The target is 5-hydroxyisourate hydrolase from Pseudomonadota.

Target sequence: MVTHGLAGGGTGMISLSTHALDTLSGRPMQGLQVVLERFDGESWWEMSAAATNEDGRIREWPELEVSGLTAGRYRLTFDLQAWCQQHDRPVFFPEATLTFELDSSLPHYHIPLLFAGYGFSTYRGS

Starting nanobody, numbered sequentially along the chain: QVQLVESGGGLVQAGGSLRLSCAASGSIAGALAVGWYRQAPGKQRELVAAILIGGTILYADSVKGRFTLSRDNAKNTVYLQMNSLKPEDTAVYYCNVMEDGVYWGQGTQVTVSS

The predicted pose of the binder on its target:
Amino acid sequence: MVTHGLAGGGTGMISLSTHALDTLSGRPMQGLQVVLERFDGESWWEMSAAATNEDGRIREWPELEVSGLTAGRYRLTFDLQAWCQQHDRPVFFPEATLTFELDSSLPHYHIPLLFAGYGFSTYRGS
Amino acid sequence: QVQLVESGGGLVQAGGSLRLSCAASGSIAGALAVGWYRQAPGKQRELVAAILIGGTILYADSVKGRFTLSRDNAKNTVYLQMNSLKPEDTAVYYCNVMEDGVYWGQGTQVTVSS
Repeated sequence: MVTHGLAGGGTGMISLSTHALDTLSGRPMQGLQVVLERFDGESWWEMSAAATNEDGRIREWPELEVSGLTAGRYRLTFDLQAWCQQHDRPVFFPEATLTFELDSSLPHYHIPLLFAGYGFSTYRGS
Repeated sequence: QVQLVESGGGLVQAGGSLRLSCAASGSIAGALAVGWYRQAPGKQRELVAAILIGGTILYADSVKGRFTLSRDNAKNTVYLQMNSLKPEDTAVYYCNVMEDGVYWGQGTQVTVSS
């Protein structure tokens, strides 16, 4: 198959990244545990789990190195309780779960988390 | 990599106003957050105000109603209008942009005298 024109190949050609930032301190959220799940129409299945790096990012998901993601419904769950406890911050949101749809119109999706303790925001980035 | 340059700081009497500007070397239209932090001598750097992607603006409680954060994406500039200044607002003010990384300016001194 040609390396150009992913015609008919669509399977596993989507990548996903996140970036966790603490807006109260102005710093990245390092060591934040994040779980990626896919919905099969009935149940959620864990696809991967990783911790954010020193820049607050996850760009590569362990179990996804070969195939990437296919179109479908996914969610990211951020373990804010563990991170807040580690950083001596109060825990109001013990987790944040973001559910979204991926389709093959884009080869990559960026879903960040902007955390402010008693609030958080997300956005579909580039 | 984004370079940030603050300006507009200075000495002002209590009750006065200042407008801080932060010029970015590249586009900030897609930034996840842009804003201002401040650090008084002997204290930790604290949030003053930030515009989050999606348009939400956060303000520290101590500045609500007195400070207004805005940006001009065409000029790649973030502004902090500071009114009704108090001596406790004295600090170095730092511009911050969160995008593909976390970027800080060098800071501009604001001194509010009684």

Nothing here was measured: every structure and every effect on binding comes from a computational prediction.

Q: What happens when the nanobody receives L52->M + I53->V + L58->D + V102->R?

A: Predicted affinity decreases sharply, and the starting design remains the parent. The mutant cannot be placed reliably on the target. In the parent, L52 and I53 of CDR2 lie against target T23, L114 and Y123, L58 grazes the surface, and V102 of CDR3 rests on target P28. Reshaping these nonpolar contacts or adding charge could be responsible.

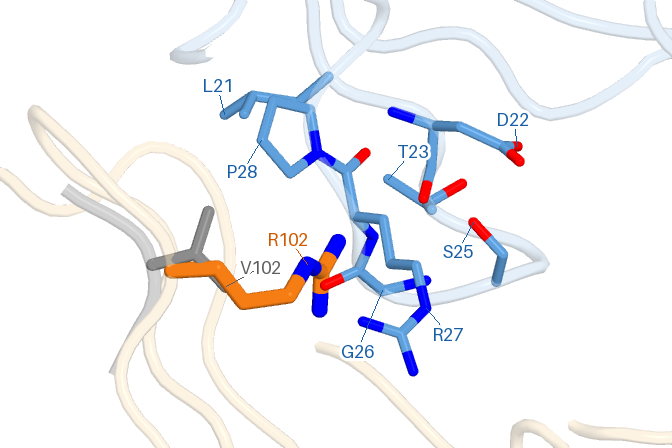
V102->R laid onto the parent's pose near target G26, R27 and P28, with the old side chain gray, the new one orange and target residues blue. In every panel, a dashed line is a polar contact in that particular model; the text follows the consensus of the predictions, so the two can differ.

Q: How does the mutant L32->E + E99->S fare?

A: The predicted effect is positive, making this the new parent. In CDR1, L32 offered only nonpolar contact with target H19, L21 and L114. Glutamate still touches the first two and adds hydrogen bonds to target H19 and Y123, suggesting that this site welcomes an acceptor. In CDR3, S99 gains a backbone hydrogen bond to target R57, which E99 only brushed. Either replacement may contribute.

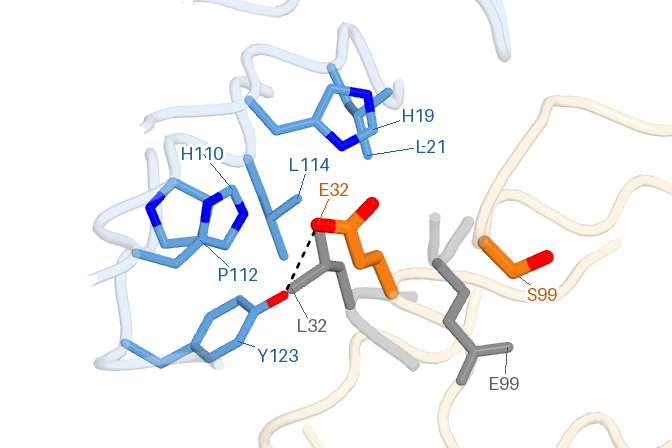
L32->E + E99->S, shown with target H19, L21, L114 and Y123.

Q: What does E32->D + V102->T do?

A: Predicted affinity increases, and both replacements carry forward. The shorter acid at 32 keeps its hydrogen bond to target Y123, gives up the one to H19, and sits against L21 and L114. T102, similar in shape to valine but more polar, still rests on target P28. The contacts offer no clear explanation for the gain.

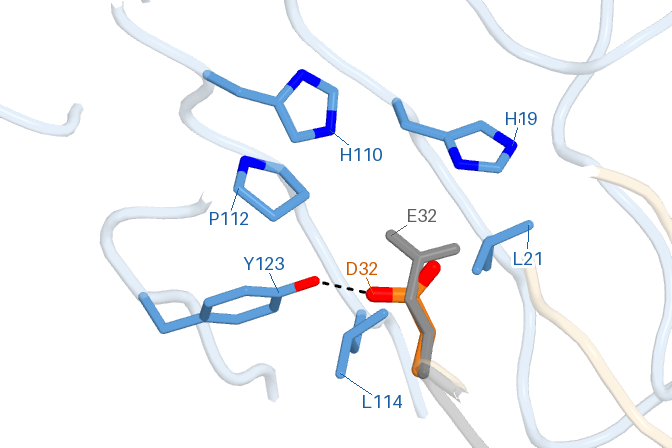
E32->D among target H19, L21, L114 and Y123.

Q: And S99->M + T102->V?

A: This pair is predicted to be damaging, so the parent stays. M99 preserves the backbone bond to target R57, and V102 meets target P28 as threonine did. Elsewhere, binder L52 loses contact with target T23, but the replaced positions themselves reveal little about the decline.

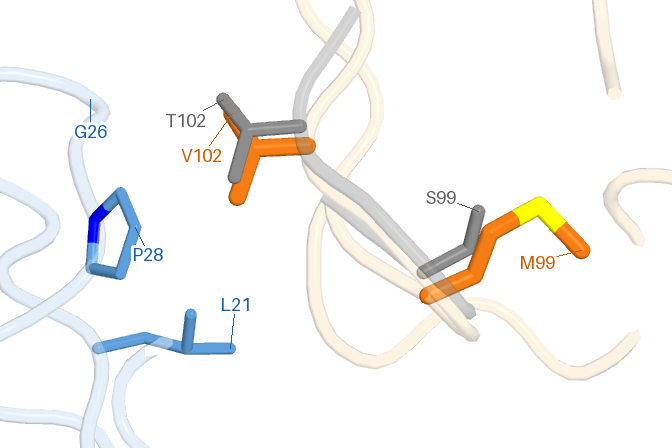
T102->V + S99->M, with target L21, G26 and P28.

Q: What follows from D32->E + S99->L?

A: Predicted affinity decreases, and neither replacement is kept. E32 regains the hydrogen bond to target H19 and retains the one to Y123, but leaves L114. L99 lacks serine's backbone bond to target R57. An added bond in CDR1 may not make up for looser contact in CDR3.

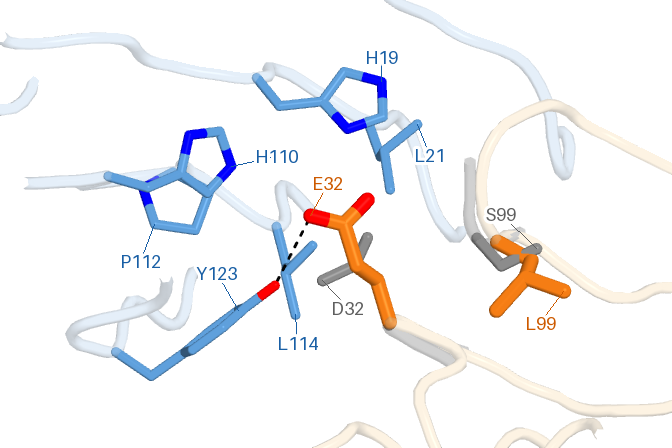
D32->E + S99->L, with target H19, L21, L114 and Y123.

Q: How does I53->S + S99->L compare with the parent?

A: The predicted effect is strongly negative, and the parent stands. The model finds no dependable arrangement for the complex. Serine removes the hydrophobic side chain that lay against target Y123, while leucine replaces the residue whose backbone bonded to target R57. The previous mutant stayed docked with L99, so suspicion falls on position 53 or the combination.

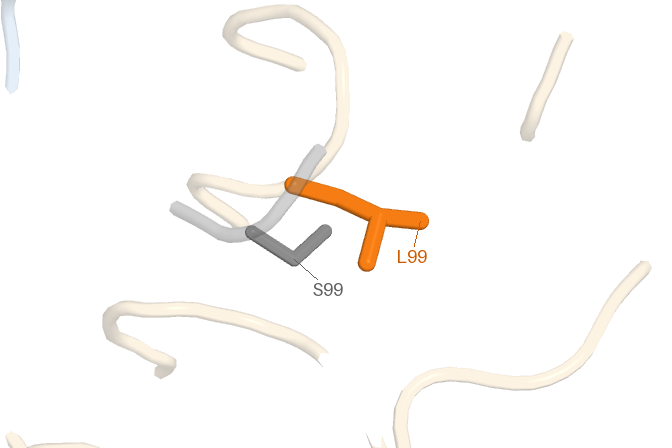
S99->L, with no target residue near enough to be drawn.

Q: What about L52->Y + D100->N?

A: The mutant is predicted to be damaging and is set aside. Where leucine touched target T23, tyrosine also hydrogen bonds to it and reaches L114 and S121. Binder D32 trades its contact with target L114 for a bond to H19. In CDR3, neutral N100 loses the backbone bond to target R57. Removing an acid beside that arginine may cost more than the tyrosine supplies.

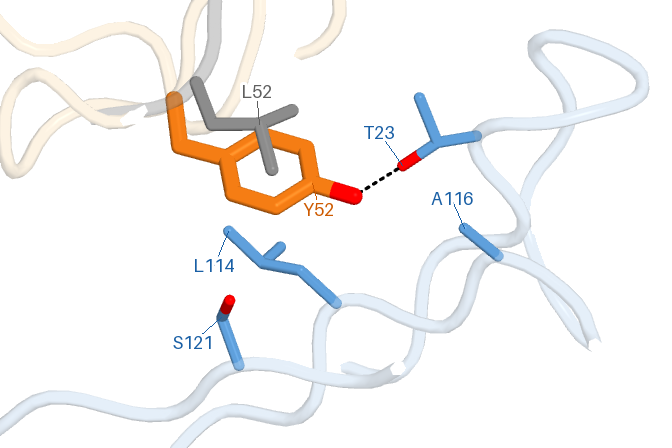
L52->Y beside target T23, L114, A116 and S121.

Q: What is the effect of I53->L + S99->L?

A: Predicted affinity falls steeply, leaving the parent unchanged. The mutant's position on the target is uncertain, with neither the contact from 53 to target Y123 nor the bond from 99 to target R57 assured. Leucine is as hydrophobic as isoleucine, so hydrophobicity at 53 does not appear sufficient, at least alongside L99.

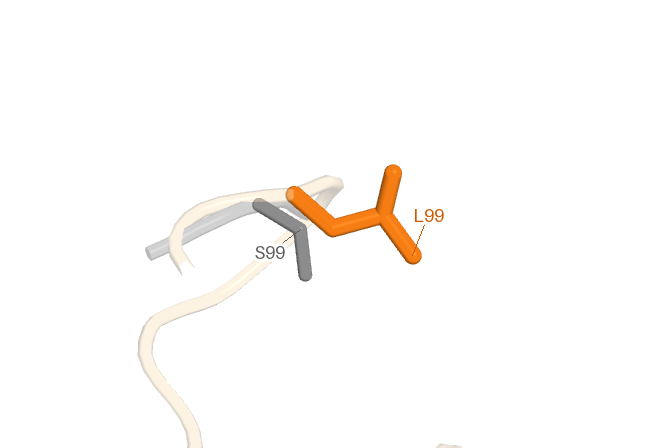
S99->L, with no target residue within drawing range.

Q: How does D32->E + I53->G + D100->E turn out?

A: It is predicted to be advantageous and becomes the parent. E32 now hydrogen bonds to two target histidines, H19 and H110, in place of Y123. Glycine at 53 gives up most of the contact with target Y123, and E100 keeps the backbone bond to target R57. Removing CDR2 bulk may let the acid at 32 settle toward the histidines, though the three replacements cannot be separated.

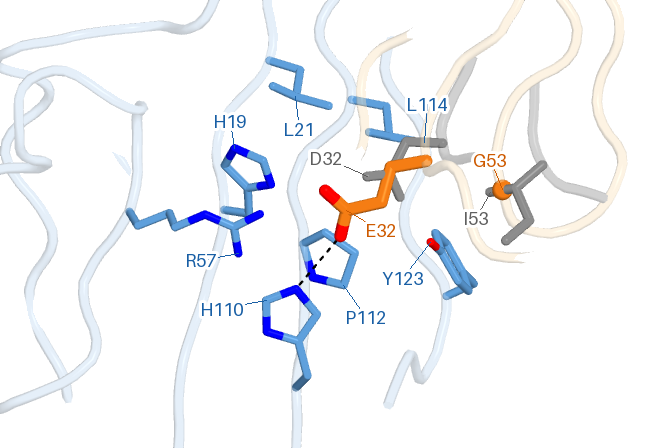
D32->E + I53->G, with target H19, H110, L114 and Y123.

Q: What comes of G30->D + E32->D + L52->G + S99->M?

A: Predicted affinity increases, and all four pass into the new parent. D32 hydrogen bonds to target H19, H110 and Y123 together, and also touches P112. G52 largely gives up leucine's contact with target L114, M99 retains the backbone bond to target R57, and position 30 has no lasting contact before or after.

Binder G101 also gains a backbone bond to target D55, although E100 comes close to that same acid, a potential repulsion. The richer hydrogen bonding plausibly outweighs this. M99 has now appeared in both a gain and a loss, so its own contribution is unclear.

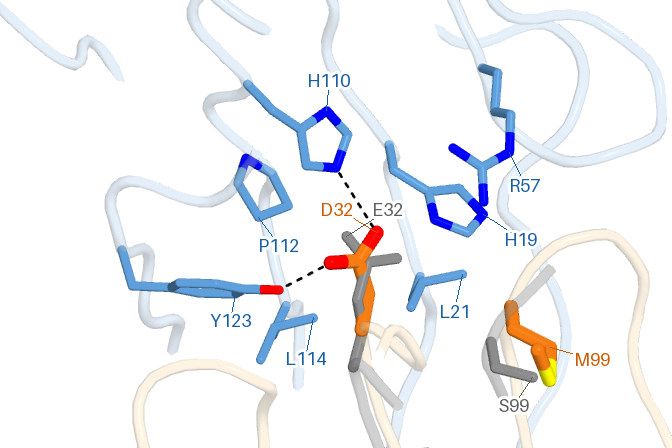
E32->D + S99->M, with target H19, R57, H110, P112 and Y123.

Q: What happens with D32->L + G52->L + G53->I + M99->Q?

A: The predicted effect is heavily negative, and the parent is retained. The restored hydrophobic residues all find partners: L32 meets target H19, L21 and P112, L52 meets L114, and I53 meets Y123. Q99 keeps the backbone bond to target R57. But leucine cannot make aspartate's three hydrogen bonds, and CDR3 loses the contact from M98 to target R27 and the bond from G101 to target D55. Nonpolar contact seems a poor substitute for this network.

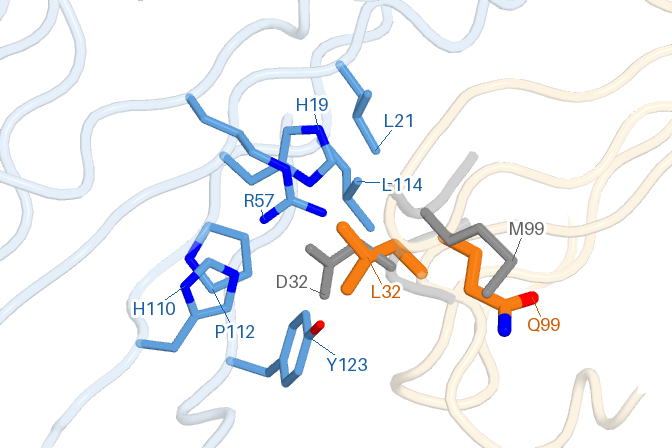
D32->L + M99->Q, with target H19, L21, R57, H110 and Y123.

Q: And L58->I + E100->D + G101->S?

A: Predicted affinity decreases, so these replacements are dropped. Position 58 only skims target T23 and A116 with either side chain. The parent's E100 forms salt bridges with target R57 and R59, whereas D100, one carbon shorter, forms neither. S101 loses glycine's backbone bond to target D55, and binder D32 sits less snugly against target H19. The CDR3 losses are the likeliest cause.

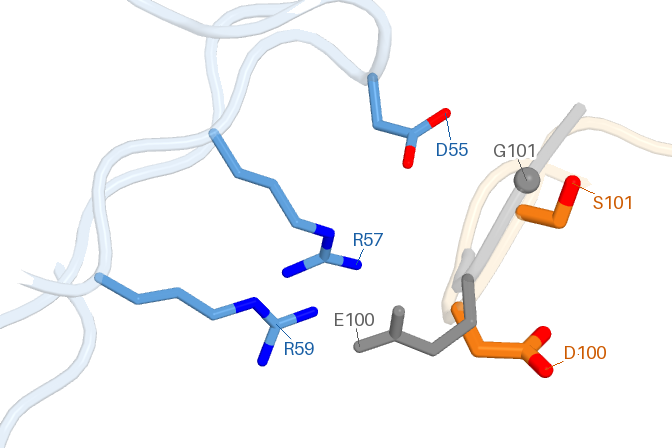
E100->D + G101->S near target D55, R57 and R59.

Q: How does N96->K + G101->P fare?

A: It is predicted to be severely damaging, and the parent holds. No trustworthy docking emerges. In the parent's CDR3, N96 hydrogen bonds to the backbone of target G26, and the backbone of G101 bonds to target D55. Lysine brings length and positive charge near target R27, while proline restricts the loop and has no backbone NH to donate. Either could disrupt the fit.

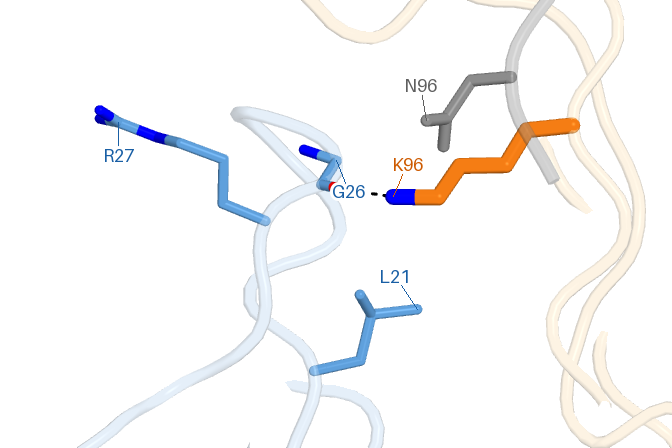
N96->K beside target L21, G26 and R27.

Q: What does G53->I + E100->D do?

A: Predicted affinity decreases greatly, and the mutant is discarded. I53 rests against target Y123 again, and D100 has a backbone bond to target R57 but neither of glutamate's salt bridges. Binder D32 gains target L21 while losing its bond to H110 and its contact with P112, and binder M98 leaves target R27. This fits the idea that bulk at 53 shifts the binder, although the shorter acid may matter as much.

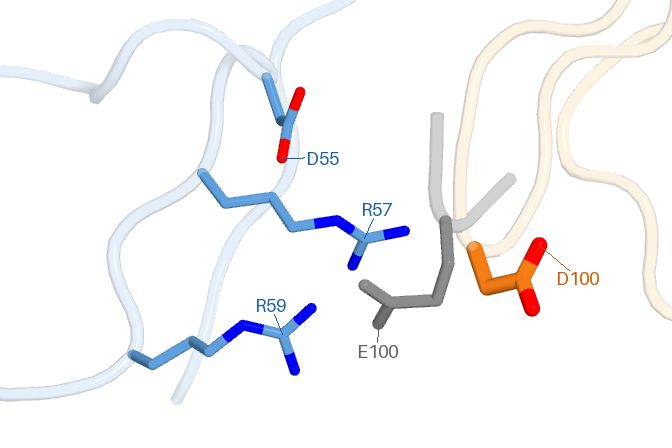
E100->D facing target D55, R57 and R59.

Q: What about G53->Q + E100->R?

A: A large negative effect is predicted, so the parent continues. The model cannot settle on a binding mode. Arginine at 100 could pair with target D55, but it replaces two salt bridges with a positive charge facing target R57 and R59, a likely repulsion. Glutamine also adds bulk near target Y123, where glycine left room.

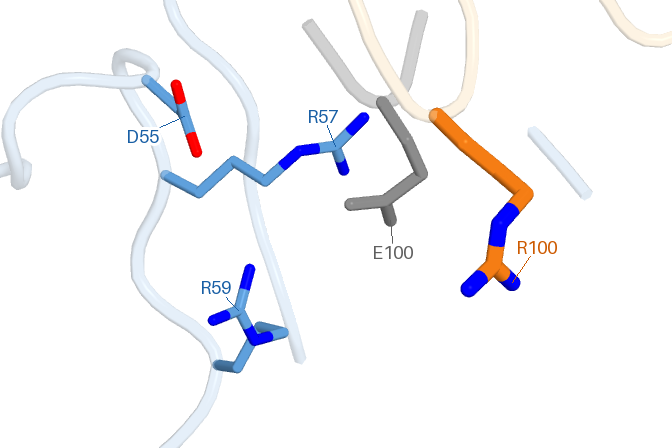
E100->R near target D55, R57 and R59.

Q: What is the result of A31->G + M98->I?

A: Predicted affinity drops markedly, and neither replacement carries forward. The complex has no well-defined orientation. A31 in CDR1 only grazed target Y123, whereas M98 in CDR3 lay across target L21, G26 and R27. Branched isoleucine may not follow that surface as flexible methionine does, and glycine may loosen CDR1.

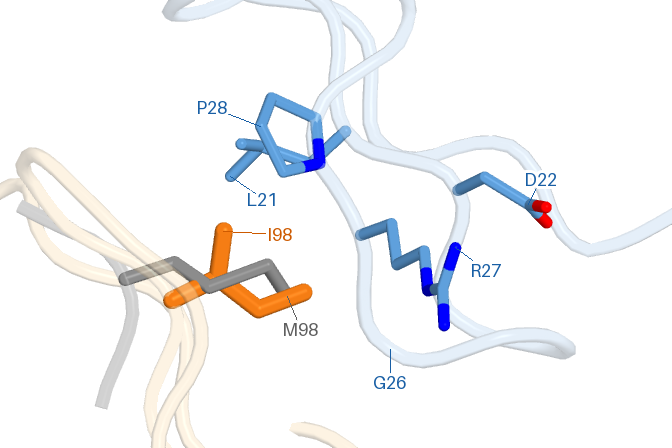
M98->I beside target L21, G26, R27 and P28.

Q: How does D32->L + G53->M + E100->D + G101->D compare?

A: The combination is predicted to be highly damaging, and the parent stays. Its placement is unresolved. Leucine removes the acceptor for target H19, H110 and Y123, methionine adds bulk at 53, and D100 shortens the acid that reached target R57 and R59. D101 also puts negative charge where glycine bonded to target D55. Any of these could contribute.

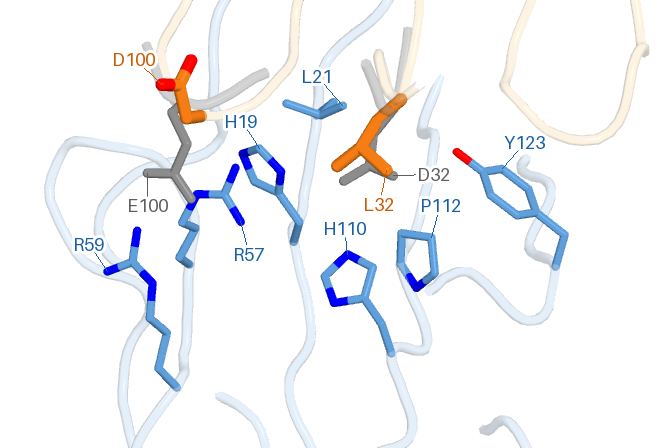
D32->L + E100->D, with target H19, R57, R59, H110 and Y123.

Q: What happens with N96->H + M98->K?

A: Predicted affinity decreases substantially, and the parent is kept. The mutant has no convincing fit to the target. Histidine puts a ring where asparagine bonded to the backbone of target G26, and lysine brings charge to methionine's place against target L21 and R27. Crowding or repulsion could explain the loss.

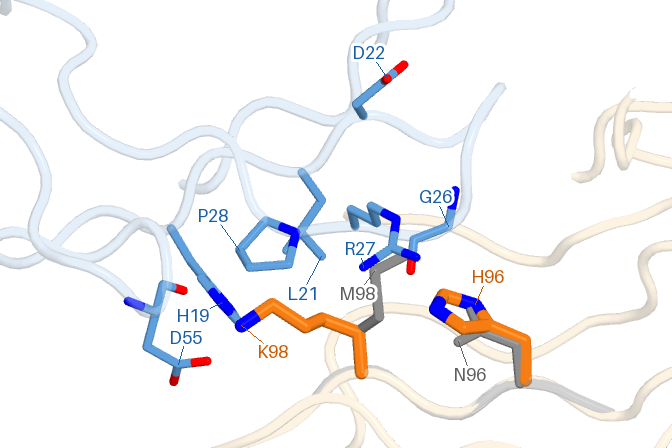
M98->K + N96->H laid onto the parent's pose near target L21, G26 and R27.

The best design is this parent, carrying G30->D + L32->D + L52->G + I53->G + E99->M + D100->E + V102->T. Its interface is modelled with confidence, and its predicted affinity is far higher than the starting design's.

Final sequence: QVQLVESGGGLVQAGGSLRLSCAASGSIADADAVGWYRQAPGKQRELVAAIGGGGTILYADSVKGRFTLSRDNAKNTVYLQMNSLKPEDTAVYYCNVMMEGTYWGQGTQVTVSS

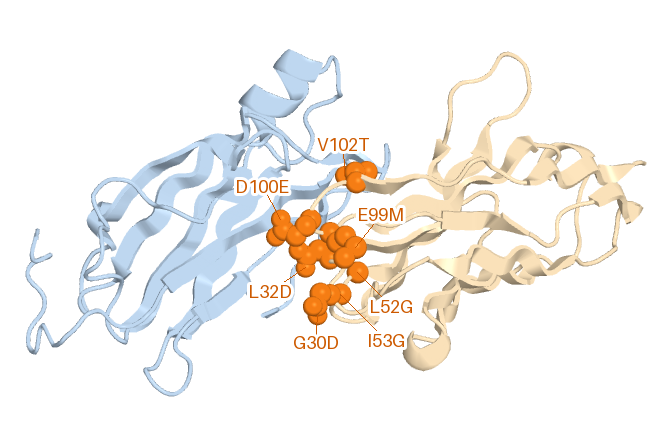
The whole final complex, with the target pale blue, the binder pale orange and side chains that differ from the start as orange spheres.

The predictions favor two acidic anchors on the binder. At 32, aspartate bonds to target H19, H110 and Y123, with glutamate also workable depending on its neighbors. At 100, glutamate is long enough to bridge to target R57 and R59. Beside it, the backbones of M99 and G101 bond to target R57 and D55. These anchors do best alongside glycines at binder 52 and 53, although no replacement was tested alone.

The target stretch from L21 to R27 is met by a flexible hydrophobic M98, a compact polar N96, and the nanobody's unchanged framework. Binder Y37 hydrogen bonds to the backbones of target T23 and G26, while binder L47 and W104 rest on target L24 and G26, respectively.

The predictions disfavor mutants with positive charge at binder 96, 98, 100 or 102, leucine at 99, or a substitute for G101. Once the acidic anchors are in place, they also argue against returning to leucine at 32, shortening E100 or restoring bulk at 53.